The target is a transcriptional repressor from a Deltaproteobacteria bacterium.

Target sequence: MNQLRMSKKSKQSPGLTNKQALVMNLLGKTKGPLSAYAILDQLHDSGFRGPVQVYRALEKLMELGLVHRLESLNAFVACQQRTCDHQSKKTIIFTICEICGSVQELVNNGLEHVVRSLEKDIDFLTNRSVIELKGICSTCKD

Starting binder sequence: SPAWEKRIPPKFIRELRKLLREEGASEQDFERIMNQSENEEEAIERFREFTGGDEDLVQELKRRIAQ

Structure prediction before any mutation:
Amino acid sequence: MNQLRMSKKSKQSPGLTNKQALVMNLLGKTKGPLSAYAILDQLHDSGFRGPVQVYRALEKLMELGLVHRLESLNAFVACQQRTCDHQSKKTIIFTICEICGSVQELVNNGLEHVVRSLEKDIDFLTNRSVIELKGICSTCKD
Amino acid sequence: SPAWEKRIPPKFIRELRKLLREEGASEQDFERIMNQSENEEEAIERFREFTGGDEDLVQELKRRIAQ
Repeated sequence: MNQLRMSKKSKQSPGLTNKQALVMNLLGKTKGPLSAYAILDQLHDSGFRGPVQVYRALEKLMELGLVHRLESLNAFVACQQRTCDHQSKKTIIFTICEICGSVQELVNNGLEHVVRSLEKDIDFLTNRSVIELKGICSTCKD
Repeated sequence: SPAWEKRIPPKFIRELRKLLREEGASEQDFERIMNQSENEEEAIERFREFTGGDEDLVQELKRRIAQ
């Protein structure tokens, strides 16, 4: 990871390129998932001319554990966990509110036990495990 | 079935899907490109736009199709 050499006014994360930091900042301040096209629309003035450049930034951010892809929406969210352990290969559970679009990220030890048991039963090596739950958040229920 | 499946060779379809996946794109991106294309040449132009004018990627697609 290359370190950024920025002026003392910069608050960029070390090791992120300018484009990566722009995508990270946008996702961090947005209350819901954004598709690559939504990101491109908001950042095209910053040297993003096509979705490939957005996907390349997202790929690095996901590699660093800073961003997650929501497969059901083909959209991306900033990671909400400070200590994401990507090498644990734990199942990540996303809740997605169908009213406001808010996304919550969580893990659950009981669910992990079930997943590990299924792997053992069928002799399957899981590289990535994700559960997406669509529903209505506590705020929107009221 | 999508109309482009009848107009565009299976090899082009396969290689475009592969390259898009390698770049982190989705099946929706593939469909967007293909649904806007009447033929292979137009699909290449939509892909060029998708890459933001990255001619190296466009040439890579062309190389894969030609193999």

Every structure and binding effect here is a computed prediction, not an experimental finding.

We begin with S26F and T51I. The binder's Ser26, in a loop, hydrogen-bonds to the target's Asn74, and its Thr51, in helix 4, rests against the target's Val52. Together these mutations are predicted to favor binding, and the variant becomes our parent sequence. Phe26 lies across the target's Tyr55, Arg69, Glu71, Asn74 and Phe76, while Ile51 stays on Val52. The binder's Ala25 gains a backbone hydrogen bond to Arg69, and its Gln28 now meets Asn74. More buried nonpolar surface is a plausible reason, though either mutation could contribute.

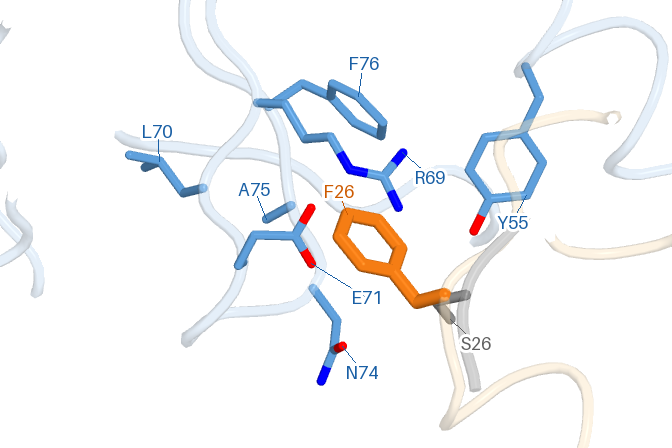
S26F, with the old side chain in gray, the new one in orange, and target residues including Tyr55, Arg69, Asn74 and Phe76 in blue. Here and below, any dashes link polar atoms that lie close in one sampled model; some don't hold up in repeat predictions, and the text doesn't count them.

Next come F26K and F50V. Phe26 covers the patch we just met, and the binder's Phe50 touches the target's Tyr37, Pro51, Val52 and Tyr55, with a backbone hydrogen bond to Val52. This variant is expected to bind far less avidly than the parent sequence. No reliable complex emerges, perhaps because neither a charged lysine nor a short valine replaces the ring it displaces.

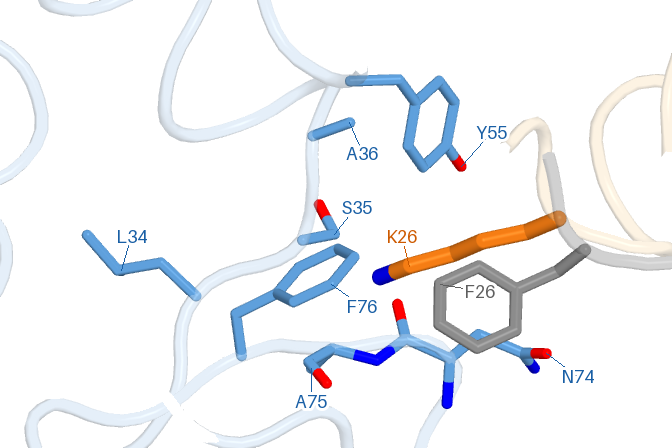
F26K, overlaid on the parent's pose, near the target's Tyr55, Asn74 and Phe76.

Now take A25Y and F50Y. Ala25 sits against the target's Tyr55 and bonds to Arg69 through its backbone, while Phe50 lies by Pro51 and Val52. The predicted affinity, set against the parent sequence, comes out far behind. The binder's placement is uncertain, but tyrosine may be too bulky at 25, or its hydroxyl awkward to bury at 50.

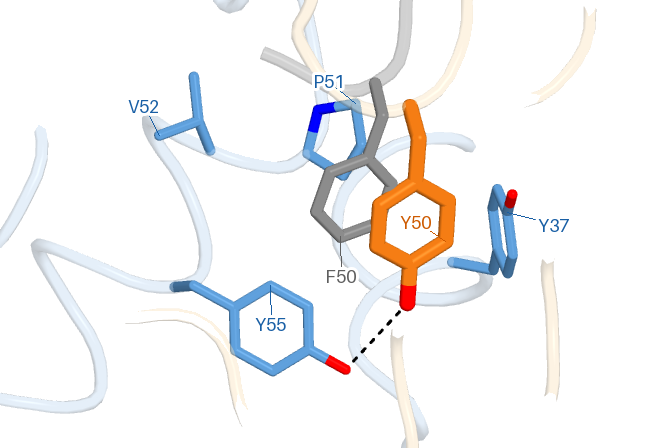
F50Y beside the target's Tyr37, Pro51, Val52 and Tyr55.

The next step is E23Q with F30L. Glu23, in binder helix 2, touches the target's Val52 and forms a salt bridge with Arg56; Phe30, in helix 3, makes no lasting target contact. With both introduced, the modelled affinity rises, and this becomes the parent sequence. Gln23 keeps Val52 and hydrogen-bonds to Arg56, Leu30 stays off the interface, and the binder's Asp29 now leans on the target's Tyr37. A neutral amide may be easier to bury, or Leu30 may let the helices settle differently.

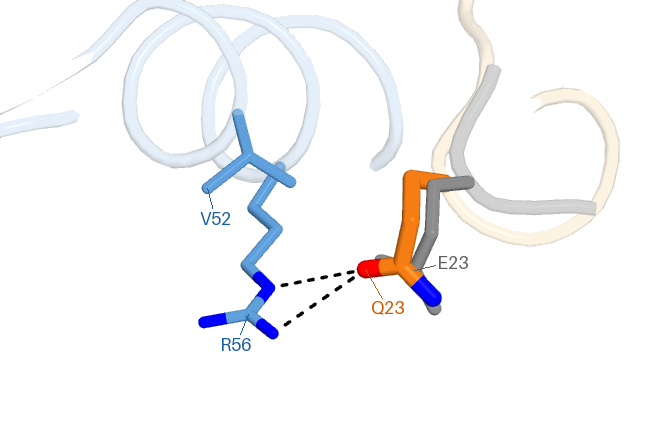
E23Q beside the target's Val52 and Arg56.

We turn to D29W and D54N. Asp29 nestles against the target's Tyr37 and Tyr55 and hydrogen-bonds to both, while the binder's Asp54 makes a loop salt bridge to Arg56. Against the target, this variant is predicted to perform much worse than the parent sequence. There is no trustworthy pose, but removing both carboxylates plausibly costs the tyrosine bonds and the charge pairing.

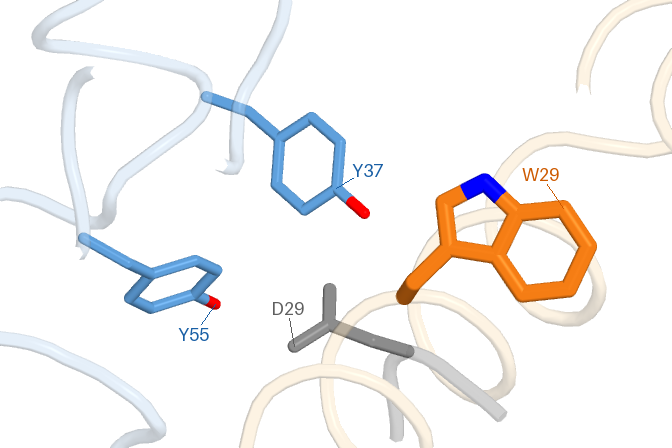
D29W, overlaid on the parent's pose, with the target's Tyr37 and Tyr55.

Consider F26T and Q28H. Both original residues touch the target's Asn74, with Phe26 also reaching Tyr55 and Phe76. The modelled complex is much less tight than that of the parent sequence. Its geometry is unresolved. Threonine is probably too small to cover the patch, and we cannot separate out the histidine's effect.

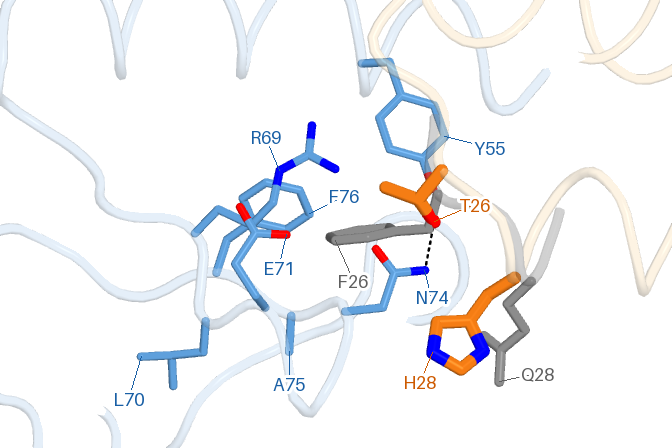
F26T and Q28H near the target's Tyr55, Arg69, Asn74 and Phe76.

Then we have R32Q and E49Q. The binder's Arg32, in helix 3, lies against the target's Tyr37, and its Glu49 only grazes the target's Arg49, Gly50 and Pro51. In the parent sequence, this pair seems strongly unfavorable to predicted binding. Gln32 hydrogen-bonds to Tyr37, and Gln49 remains marginal. Losing arginine's packing on the ring may matter, but the contacts hardly explain so large a drop.

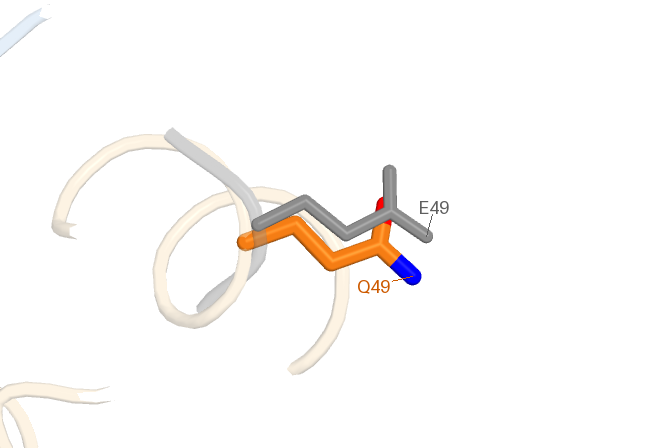
E49Q, with no target residue close enough to be drawn.

Our next mutations are E22I and Q23E. The binder's Glu22 has no stable target contact, while Gln23 meets the target's Val52 and Arg56. The variant is expected to bind much less avidly than the parent sequence, and it finds no convincing pose. Glutamate at 23 did dock in earlier designs, so suspicion also falls on Ile22, whose branched side chain suits a helix less well.

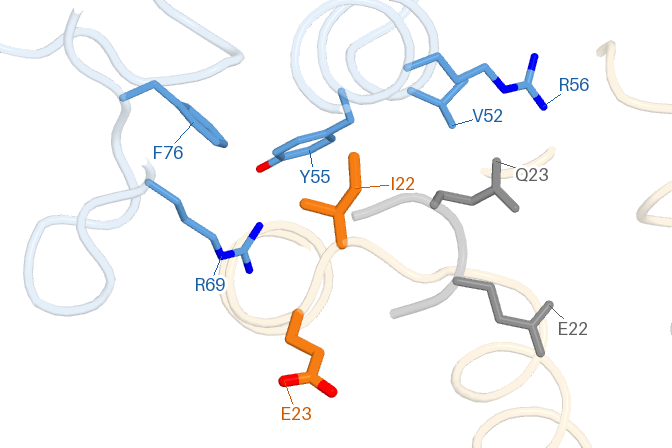
E22I and Q23E, overlaid on the parent's pose, near the target's Val52, Tyr55 and Arg56.

Now for G24P and D29S. The binder's Gly24, in the loop after helix 2, makes a backbone hydrogen bond to the target's Arg69, and Asp29 holds Tyr37 and Tyr55. The computed affinity falls far behind that of the parent sequence. With no dependable structure, we can only infer that proline distorts the turn, or that serine cannot reach both tyrosines.

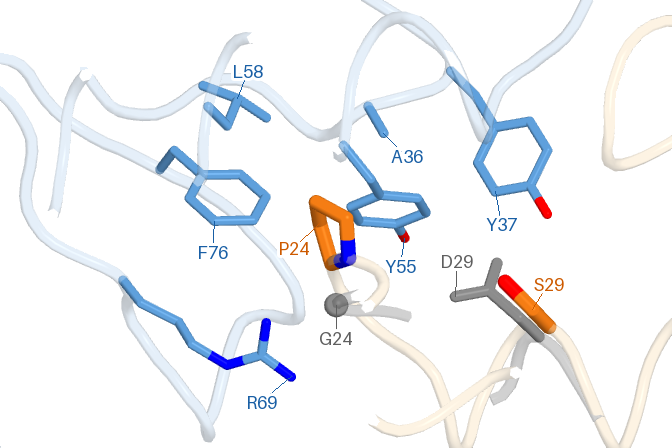
G24P and D29S, overlaid on the parent's pose, with the target's Tyr37, Tyr55 and Arg69.

This step pairs E22V with G52K. Glu22 stays off the interface, and the binder's Gly52, in a loop, just brushes the target's Arg49 and Gly50. With these introduced, predicted affinity falls sharply and the docking becomes uncertain. Lost contacts offer little explanation. Lysine might strain a glycine turn or repel Arg49, and valine might unsettle helix 2.

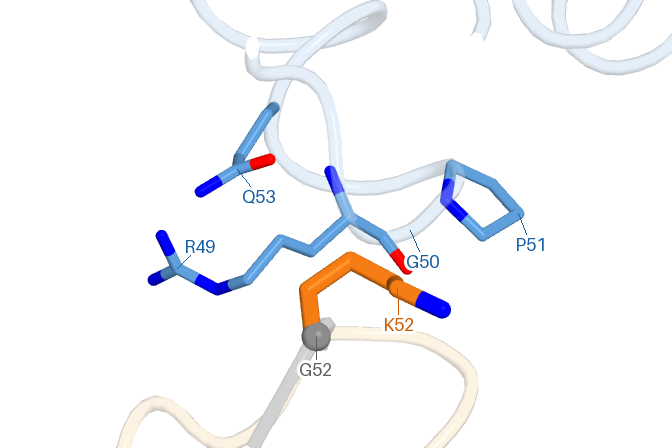
G52K, overlaid on the parent's pose, near the target's Arg49, Gly50, Pro51 and Gln53.

Look next at Q23L and R32Y. Gln23 touches the target's Val52 and bonds to Arg56, while Arg32 rests on Tyr37. In the model, this variant performs far worse than the parent sequence. Leu23 still meets Val52 but cannot hydrogen-bond to Arg56, and Tyr32 has no consistent target contact. Either loss could account for the result.

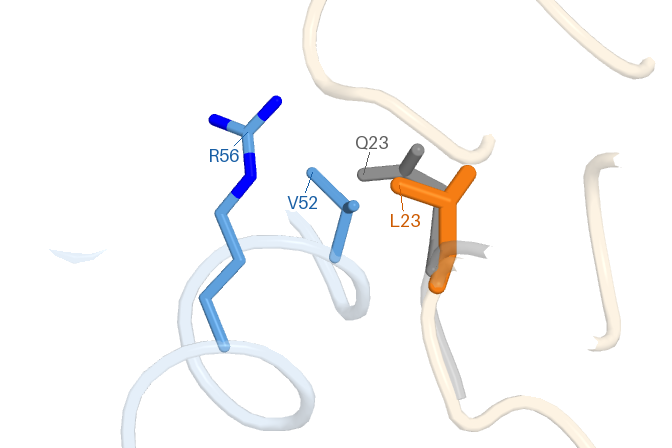
Q23L beside the target's Val52 and Arg56.

Here are F26L and D29E. Phe26 spans the target's surface from Tyr55 to Phe76, and Asp29 bonds to Tyr37 and Tyr55. The complex is predicted to be far less tight than with the parent sequence. Glu29 keeps both tyrosines, but Leu26 misses Glu71 and Phe76. The binder also loses the backbone bonds from Gly24 and Ala25 to Arg69, and the salt bridge from Asp54 to Arg56. These conservative changes apparently shift the fit across the interface.

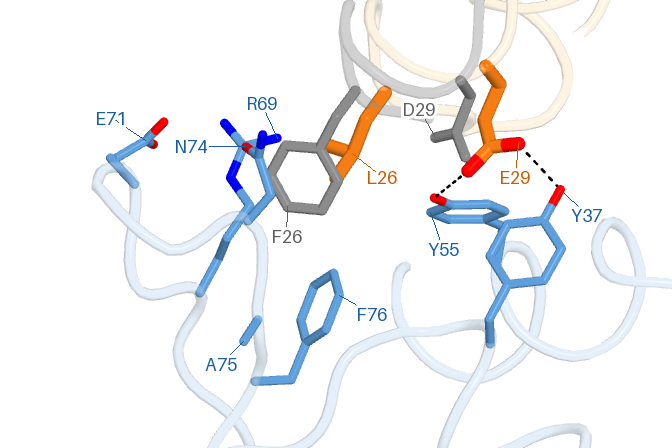
F26L and D29E with the target's Tyr37, Tyr55, Arg69, Glu71, Asn74 and Phe76.

We move to F12L and F26G. Phe12, in binder helix 2, has no regular target contact, whereas Phe26 covers the patch around the target's Phe76. The pair appears highly unfavorable to modelled binding. Neither new residue holds a contact, and Ala25 loses its bond to Arg69. That suggests the ring at 26 also steadies its loop, though Leu12 could affect the fold.

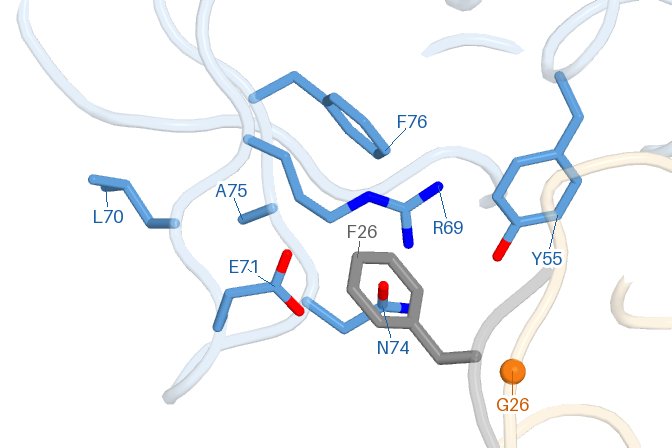
F26G near the target's Tyr55, Arg69, Asn74 and Phe76.

Next, Q23F joins D29W. Gln23 hydrogen-bonds to the target's Arg56, and Asp29 to Tyr37 and Tyr55. We expect this variant to bind far less avidly than the parent sequence. No clear binding mode appears, possibly because large rings crowd sites that suit compact hydrogen-bond acceptors.

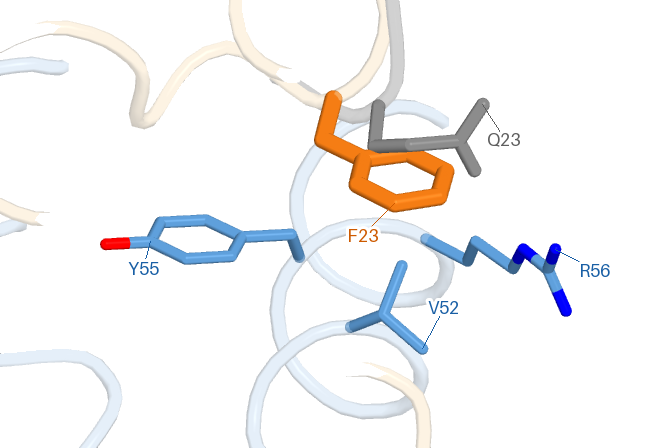
Q23F, overlaid on the parent's pose, with the target's Val52, Tyr55 and Arg56.

Now we try Q23N and F26S. Gln23 reaches the target's Val52 and Arg56, and Phe26 lies on the patch that includes Asn74. Predicted affinity comes out far behind the parent sequence, without a settled pose. Serine docked in the starting design, so giving up the ring may be compounded by an asparagine too short to reach Arg56.

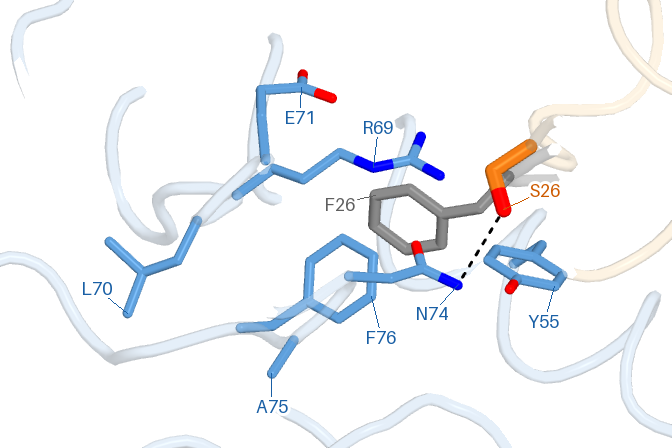
F26S near the target's Tyr55, Arg69, Asn74 and Phe76.

Take F26L with L57I. Phe26 reaches the target's Glu71 and Phe76 among its partners, while Leu57, in binder helix 5, scarcely meets Arg56. With both introduced, computed affinity drops steeply, and the binder has no assured position. Leu26 has now fared poorly alongside different mutations, which suggests that hydrophobicity alone cannot replace a broad, flat ring.

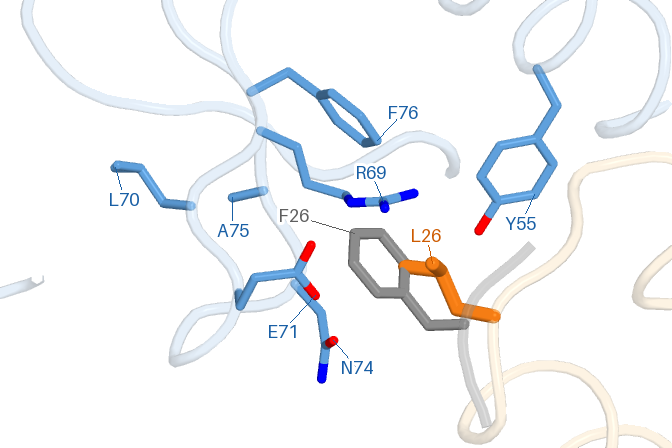
F26L near the target's Tyr55, Arg69, Glu71 and Phe76.

We come to A3E and F50M. Ala3, in binder helix 1, makes no sustained target contact. Phe50 at this stage touches the target's Pro51, Val52 and Tyr55, with a backbone bond to Val52. The variant is predicted to perform better than the parent sequence and takes its place. Glu3 stays off the interface, and Met50 keeps only Pro51 and the backbone bond. The contacts do not explain the gain; flexible methionine may fit more comfortably, or Glu3 may help the first helix.

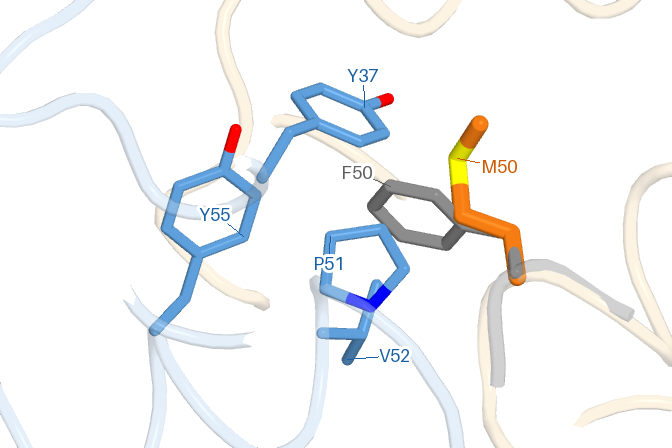
F50M beside the target's Tyr37, Pro51, Val52 and Tyr55.

Then come D29P and R32E. Asp29 bonds to the target's Tyr37 and Tyr55, and Arg32 now hydrogen-bonds to Tyr37 as well as lying against it. The modelled complex is far less tight than with the parent sequence, and its arrangement is doubtful. Proline cannot make aspartate's side-chain bonds and may disturb helix 3, while glutamate reverses the charge beside Tyr37.

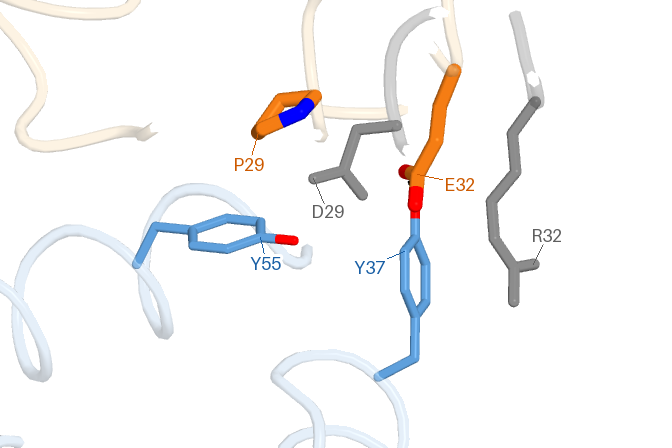
D29P and R32E with the target's Tyr37 and Tyr55.

Our best design therefore carries A3E, E23Q, S26F, F30L, F50M and T51I. It is predicted to bind far better than the starting design, and its interface is modelled with confidence.

Final binder sequence: SPEWEKRIPPKFIRELRKLLREQGAFEQDLERIMNQSENEEEAIERFREMIGGDEDLVQELKRRIAQ

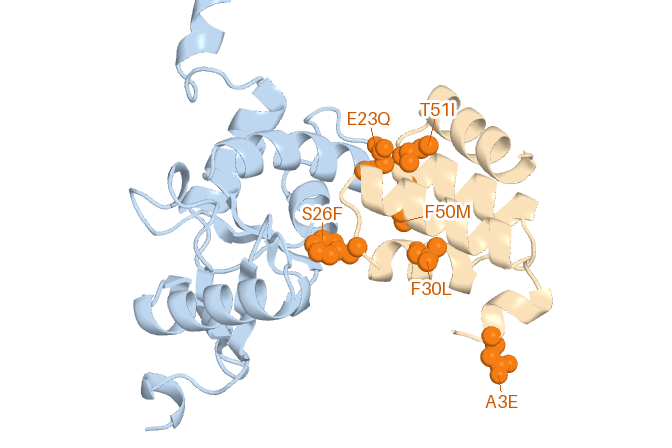
The final complex, with the target in pale blue, the binder in pale orange and the side chains that differ from the start as orange spheres.

So what does this target want? Remembering that mutations always came in pairs, the predictions favor phenylalanine at binder position 26, spread over the target's Tyr55, Arg69, Glu71, Asn74 and Phe76. They favor small residues before it, Gly24 and Ala25, whose backbones bond to Arg69, with Gln28 nearby against Asn74.

The target's Tyr37 and Tyr55 appear to suit a short carboxylate at binder position 29, supported by Arg32 on Tyr37. The target's Arg56 is best served in these models by a neutral glutamine at 23 and an aspartate at 54. Around the target's Pro51 and Val52, the predictions favor nonpolar methionine at 50 and isoleucine at 51, with the backbone bond from 50 to Val52 intact.

The models discourage smaller or charged residues at 26, bulky rings at 23, 25 and 29, proline at 24 or 29, and valine or tyrosine at 50. They also counsel caution in replacing Arg32, Glu22 or Gly52, even though the last two make little or no contact with the target.